# Substitutions in a minibinder against a stress responsive A/B barrel domain

The binder covers a mostly helical surface of its target, a bacterial stress responsive A/B barrel domain. Leucine, alanine and glycine line this surface, charged residues flank it, and β-strands lie alongside. All structures and binding effects described here are computed estimates, which only experiments could confirm.

Target sequence: MIKHVVAFRMDKKLSADEKTDAMNKMKSLLEALPPKIDELEAAEVGINFNPTDAAFDVVLTTTHLSKEALGTYAGHPEHLEVLAYIRSVISERIVVDYEVS

Starting binder sequence: SKEEENRAFVAALRRISTAAKKLKSKDDFYEAIDAVDDIVEKFPDDAGEPPYDNFIEKAEKVLAADEFDEKLAKDAKAALLEFLVGTKLV

The two are predicted to dock like this:
Amino acid sequence: MIKHVVAFRMDKKLSADEKTDAMNKMKSLLEALPPKIDELEAAEVGINFNPTDAAFDVVLTTTHLSKEALGTYAGHPEHLEVLAYIRSVISERIVVDYEVS
Amino acid sequence: SKEEENRAFVAALRRISTAAKKLKSKDDFYEAIDAVDDIVEKFPDDAGEPPYDNFIEKAEKVLAADEFDEKLAKDAKAALLEFLVGTKLV
Repeated sequence: MIKHVVAFRMDKKLSADEKTDAMNKMKSLLEALPPKIDELEAAEVGINFNPTDAAFDVVLTTTHLSKEALGTYAGHPEHLEVLAYIRSVISERIVVDYEVS
Repeated sequence: SKEEENRAFVAALRRISTAAKKLKSKDDFYEAIDAVDDIVEKFPDDAGEPPYDNFIEKAEKVLAADEFDEKLAKDAKAALLEFLVGTKLV
């Protein structure tokens, strides 16, 4: 079983209200994906409440049955539509992929 | 514009994802290599170099075999899927 963890920083050009709206939209779009994508077992989005110098703004955790399923999710049309939006509102992204036996 | 670039990037990823579902002949691998090379050429900052090199190496083994080898193709497909994950996706 695979966990795909992605953290995002929001685009610095966004106002505070725009950042809040974008983070809520990201959460809504991402958490709606599991029923649309067979290769995506689960998706959870957390919005950070504690802004520090090290903090990112949003974290996505997805669950996949295999590395092949993660790859199929990555290219899935439903995921790619959400990706197009997210790229327009973020400035930074980091990733950890790990196995859970 | 940024919107046009994002649409082009997504289109390039869709092309690779579509190619990854085929991979039943050497012609399919020529198409997959072209799709991967296109995204790397147009979006060099978004593509991972180790995943790119690994896919190309494994795809070239498929093309170099006398006949289409399904075992080599499976290895190359796994590498193509790793390339997709290594691209700046969510």

The 90-residue binder meets the target through its first and fourth helices, a loop carrying Asp46, and its C-terminal tail. Each mutant is compared with the parent sequence, meaning the best design up to that point.

## Isoleucine in place of Leu84

With isoleucine in place of Leu84, in the binder's fourth helix, the modelled interaction is essentially unchanged. Leucine only grazes the target's Gly71, Ala74 and Gly75, whereas isoleucine rests against Ala74. Elsewhere, binder Asn6 settles against target Arg87. Either hydrophobic isomer seems acceptable, and the parent sequence keeps leucine.

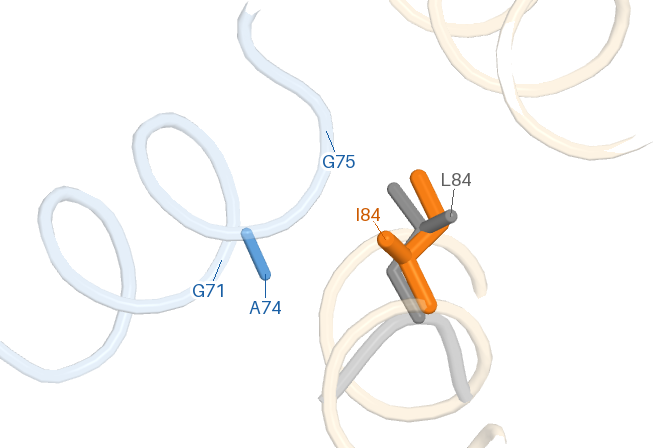
Isoleucine in place of Leu84 near target Gly71, Ala74 and Gly75, with the old side chain gray, the new one orange and target residues blue. Here and below, any dashes link polar atoms that lie close in one sampled model; some don't hold up in repeat predictions, and the text doesn't count them.

## Threonine in place of Leu89

Threonine in place of Leu89, in the binder's tail, makes the modelled interaction stronger. Leucine lies against the target's Ala74 and His79, while threonine touches His79 and Leu83 and retains the backbone hydrogen bond to Arg93. Binder Asn6 also gains packing against target Arg87. The shorter side chain may let the tail sit more comfortably. This mutant becomes the parent sequence.

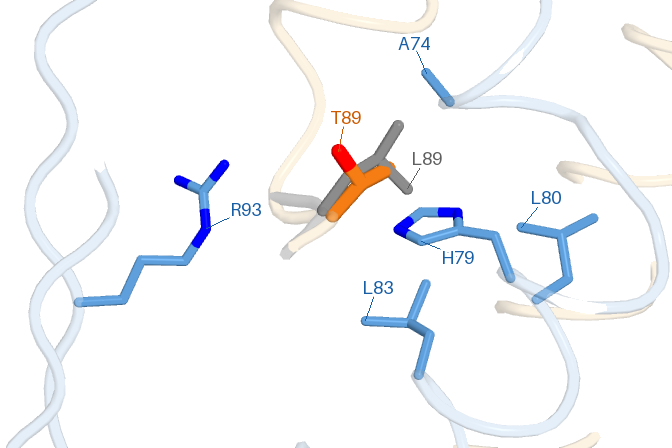
Threonine in place of Leu89, with target Ala74, His79, Leu80, Leu83 and Arg93.

## Glutamine in place of Lys2

Glutamine in place of Lys2, early in the binder's first helix, leaves the modelled interaction about the same. Lysine forms a salt bridge with target Asp11, hydrogen-bonds to the backbone of Arg87 and touches Ser88. Glutamine makes no lasting contact, so these links apparently add little, perhaps because water competes for them at a helix end. Lysine stays.

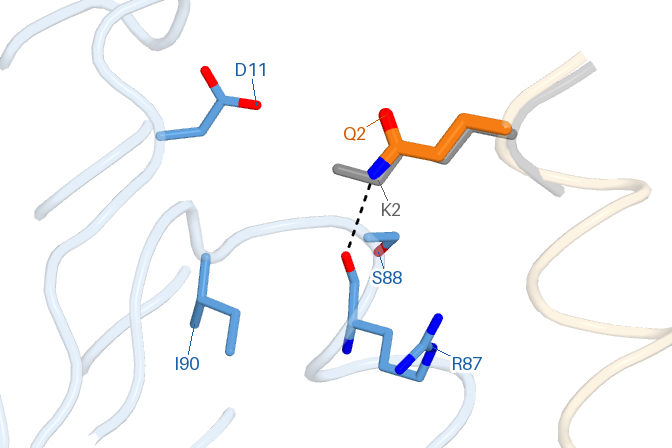
Glutamine in place of Lys2, with target Asp11, Arg87, Ser88 and Ile90.

## Arginine in place of Phe9

The modelled interaction gets much weaker with arginine in place of Phe9, also in the first helix. The phenyl ring lies against the target's Leu83 and Arg87. Arginine loses Leu83 and brings a positive charge close to Arg87, whose hydrogen bond with binder Asn6 disappears. Repulsion and lost hydrophobic contact probably outweigh a new contact between binder Arg14 and target Pro77. Phenylalanine is retained.

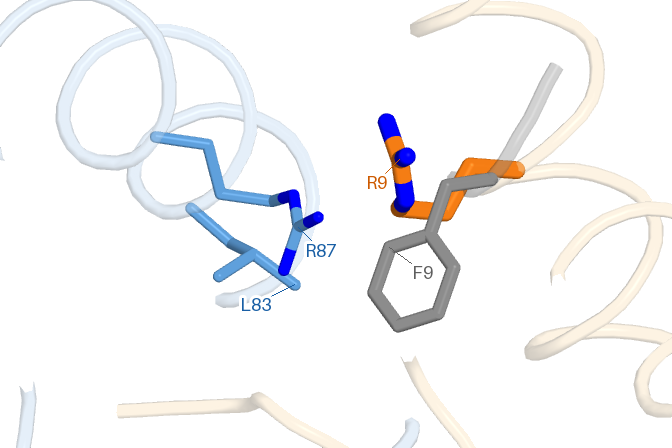
Arginine in place of Phe9, with target Leu83 and Arg87.

## Tyrosine in place of Asp46

Tyrosine in place of the binder's loop residue Asp46 weakens the modelled interaction. Aspartate forms a salt bridge with target Arg87, but the neutral tyrosine finds no stable partner. Together with the previous mutant, this suggests that Arg87 prefers a negative charge nearby. The parent sequence keeps aspartate.

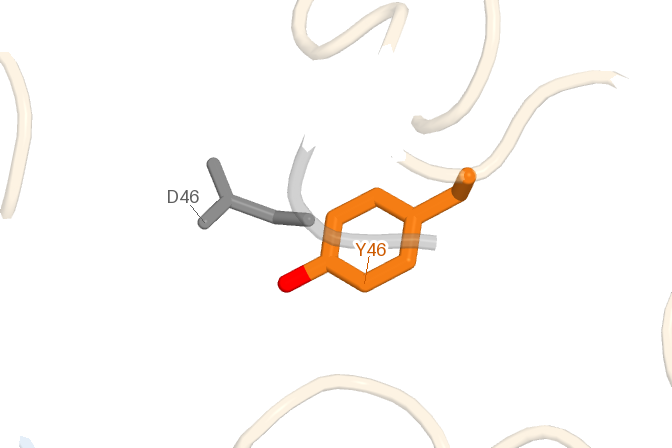
Tyrosine in place of Asp46, with the old binder laid onto the new pose and no target residue near enough to draw.

## Glycine in place of Val85

When the fourth helix carries glycine in place of Val85, the modelled interaction gets stronger. Valine presses on target Leu70, whereas glycine only brushes Leu70, Gly71, Ala74 and Asp97. New contacts appear nearby: binder Ala78 with target Glu68, binder Glu82 with target Lys67, and binder Leu84 with target Gly71. Although glycine usually destabilizes helices, removing the side chain plausibly lets this one approach the target more closely. The substitution is carried forward.

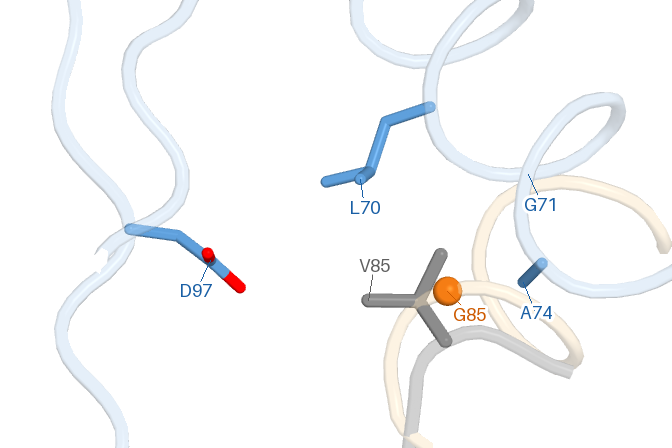
Glycine in place of Val85, with target Leu70, Gly71, Ala74 and Asp97.

## Serine in place of Ala78

Serine in place of Ala78, earlier in the same helix, strengthens the modelled interaction. Alanine simply touches target Glu68. Serine preserves that contact and adds a hydrogen bond, a likely source of the gain, since a hydroxyl suits a carboxylate and adds little bulk. Ser78 joins Gly85 and Thr89 in the parent sequence.

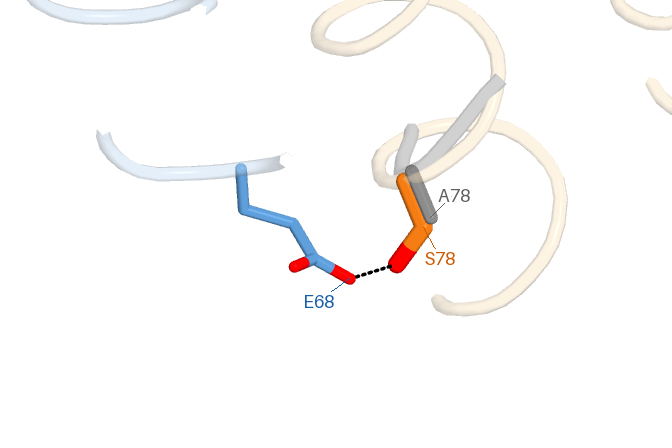
Serine in place of Ala78, with target Glu68.

## Phenylalanine in place of Val10

A much weaker modelled interaction follows from phenylalanine in place of Val10, in the first helix. Valine fits against the target's Leu83 and Ala84, and the ring extends to Arg87 as well. However, binder Asn6 loses its packing on Arg87, binder Phe9 leaves Leu83, and binder Ser17 loses its hydrogen bond to the backbone of target Gly75. The extra bulk seems to lever the helix out of position, and valine is kept.

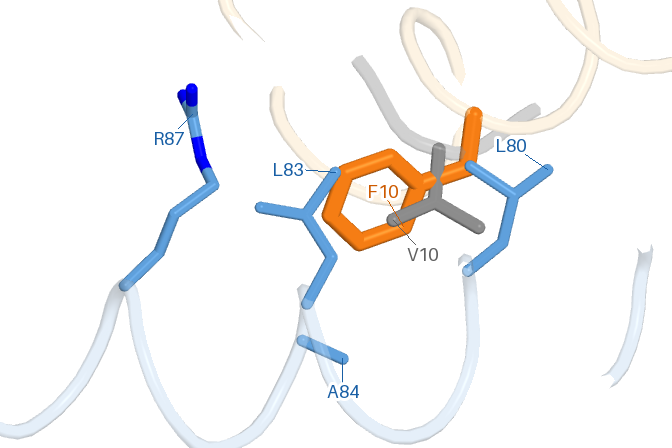
Phenylalanine in place of Val10, with target Leu80, Leu83, Ala84 and Arg87.

## Serine in place of Thr87

With serine in place of Thr87, in the binder's tail, the modelled interaction gets weaker. Both residues make only glancing contact with target Arg93, so the contacts do not explain the loss. Threonine's branched side chain may help to shape the tail, and it remains in the parent sequence.

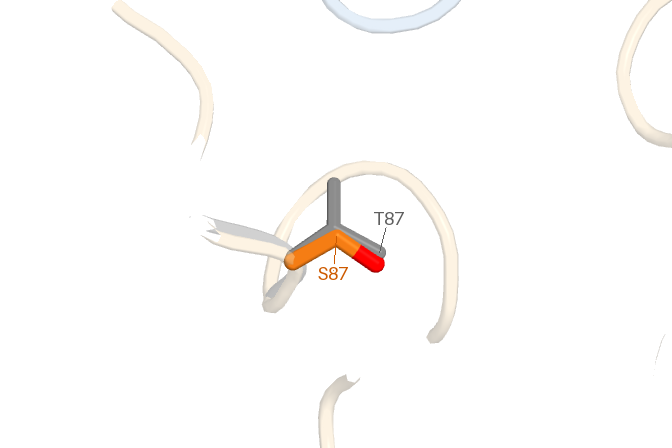
Serine in place of Thr87, with no target residue near enough to draw.

## Tyrosine in place of Thr89

Tyrosine in place of Thr89 makes the modelled interaction much weaker. The tail keeps its backbone hydrogen bond to target Arg93 and its contact with His79, but the ring exchanges Leu83 for His4, Leu70, Tyr73 and Ala74. Touching more of the target is no guarantee of a good fit. Both leucine and tyrosine fare worse than threonine, suggesting a site suited to a compact residue. Threonine stays.

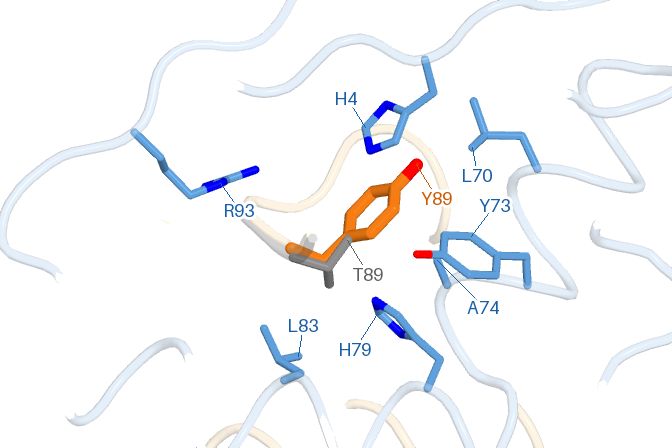
Tyrosine in place of Thr89, with target His4, Leu70, Tyr73, Ala74, His79, Leu83 and Arg93.

## Aspartate in place of Thr87

The modelled interaction weakens sharply with aspartate in place of Thr87. Where threonine scarcely reaches target Arg93, aspartate gains a backbone hydrogen bond to it, though no salt bridge. Meanwhile, binder Lys88 loses contact with Arg93, and binder Thr89 with target Leu83. As with serine, losing threonine's branching may unsettle the tail, here more severely. The parent sequence is unchanged.

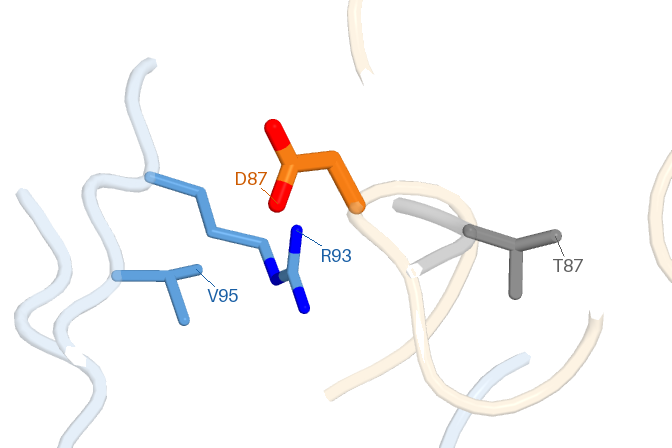
Aspartate in place of Thr87, with target Arg93 and Val95.

## Serine in place of Glu82

Serine in place of Glu82, in the fourth helix, leaves the modelled interaction much weaker. Glutamate lies against target Lys67, though it also sits near the like charge of target Glu68. Serine has no persistent contact with the target. Reach and charge complementarity toward Lys67 probably matter more than relief from repulsion, and glutamate is retained.

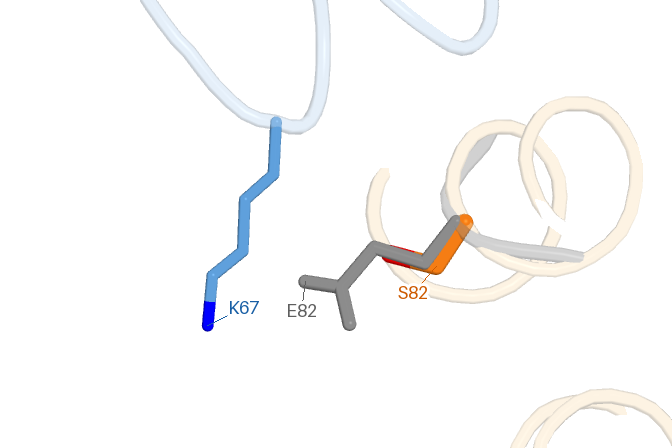
Serine in place of Glu82, with target Lys67.

## Isoleucine in place of Leu81

When the fourth helix has isoleucine in place of Leu81, the modelled interaction gets much weaker. Both isomers contact the target's Glu68 and Gly71, but in the mutant, binder Ser78 loses its hydrogen bond and packing with Glu68, and binder Glu82 leaves target Lys67. Branching nearer the backbone may shift the helix away from these partners. Leucine stays.

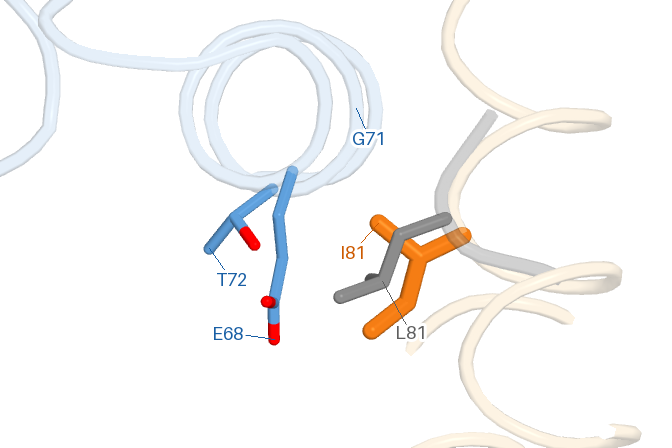
Isoleucine in place of Leu81, with target Glu68, Gly71 and Thr72.

## Serine in place of Leu81

Serine in place of Leu81 also greatly weakens the modelled interaction. It still touches target Glu68 but no longer covers Gly71. Binder Thr89 gains contact with target Ala74, while binder Ser78 again parts from Glu68. A small polar residue seems unable to seat the helix as leucine does, and the substitution is dropped.

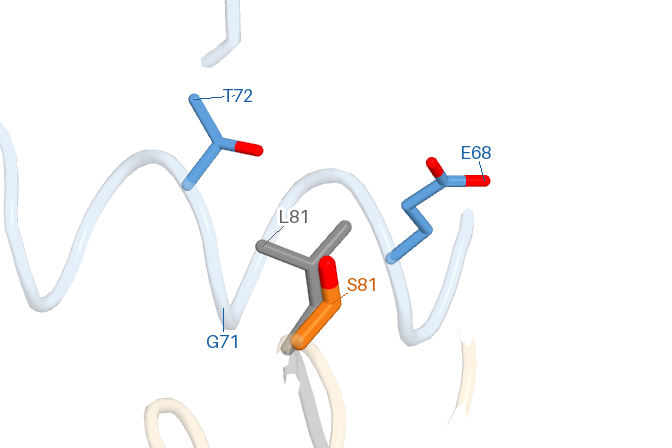
Serine in place of Leu81, with target Glu68, Gly71 and Thr72.

## Asparagine in place of Gly85

With asparagine in place of Gly85, the modelled interaction becomes weaker. Unlike glycine, asparagine packs against target Leu70 and hydrogen-bonds to Asp97. In exchange, binder Ser78 and Glu82 lose their contacts with target Glu68 and Lys67, respectively. The result echoes valine, suggesting that a side chain here props the helix away from the surface. Glycine is kept.

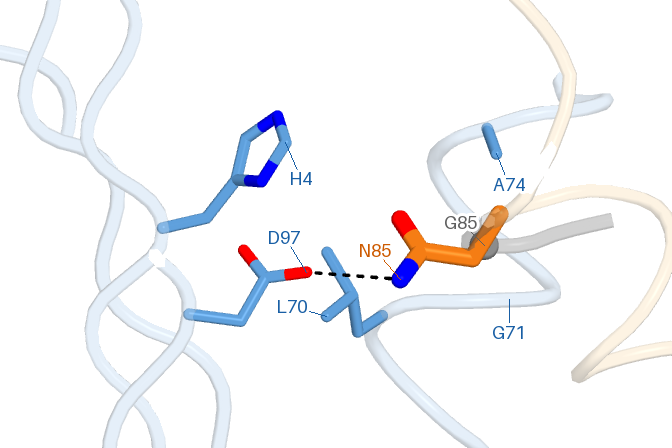
Asparagine in place of Gly85, with target His4, Leu70, Gly71, Ala74 and Asp97.

## Methionine in place of Leu81

Methionine in place of Leu81 gives a much weaker modelled interaction. It preserves leucine's contacts with target Glu68 and Gly71 and reaches Thr72, yet binder Ser78 loses its hold on Glu68. Every replacement tried here breaks that link, which suggests that leucine's particular shape positions the helix. The parent sequence keeps leucine.

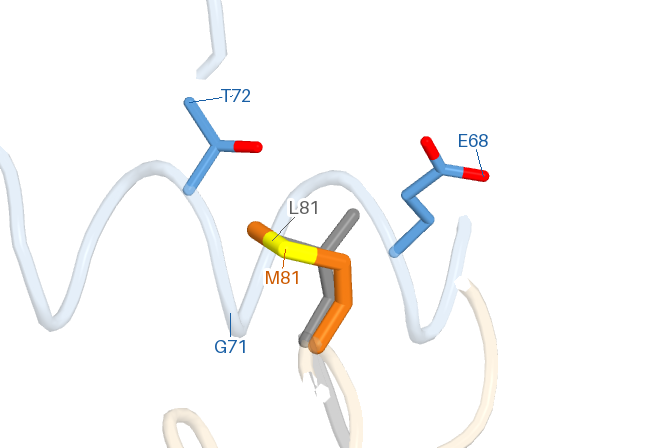
Methionine in place of Leu81, with target Glu68, Gly71 and Thr72.

## The resulting design

The best design carries serine in place of Ala78, glycine in place of Val85 and threonine in place of Leu89. Its modelled interaction is much stronger than that of the starting binder, and its interface is predicted with confidence.

Final binder sequence: SKEEENRAFVAALRRISTAAKKLKSKDDFYEAIDAVDDIVEKFPDDAGEPPYDNFIEKAEKVLAADEFDEKLAKDAKSALLEFLGGTKTV

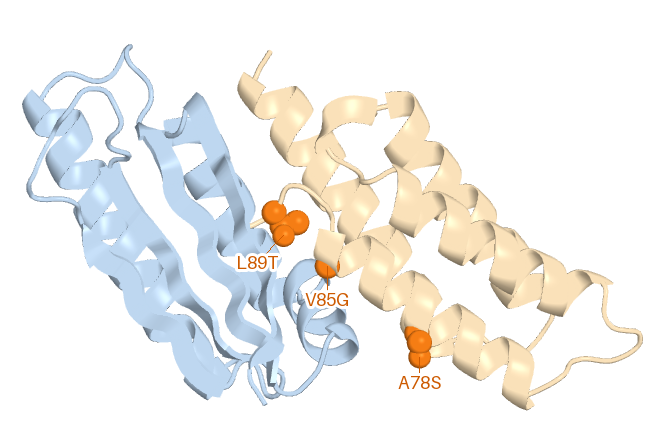
The whole final complex, with the target pale blue, the binder pale orange and side chains that differ from the start as orange spheres.

## What this target wants from a binder

Along the target's Leu83, Ala84 and Arg87, the predictions favor an aromatic ring at binder position 9, compact valine at 10 and an acidic partner for Arg87 at 46. Binder Leu13, Arg14 and Ser17 extend this face to target Leu80, Glu81 and Gly75, although their contributions are untested.

From target Lys67 to Gly71, the predictions favor a closely seated helix: serine at binder position 78 to hydrogen-bond with Glu68, leucine at 81, glutamate at 82 beside Lys67, and glycine at 85. In the tail they favor threonine at both 87 and 89, with the backbone of Thr89 bonded to target Arg93. Binder Val90, also untested, lies against target Phe8, His79, Leu83 and Ile86. Positions 2 and 84 tolerate the alternatives tried.

The changes to avoid, by these predictions, are positive charge beside target Arg87, added bulk at binder positions 10, 85 and 89, and replacement of Leu81, Glu82 or Thr87. A substitution that gains a local contact tends to weaken the modelled interaction when its neighbors lose theirs.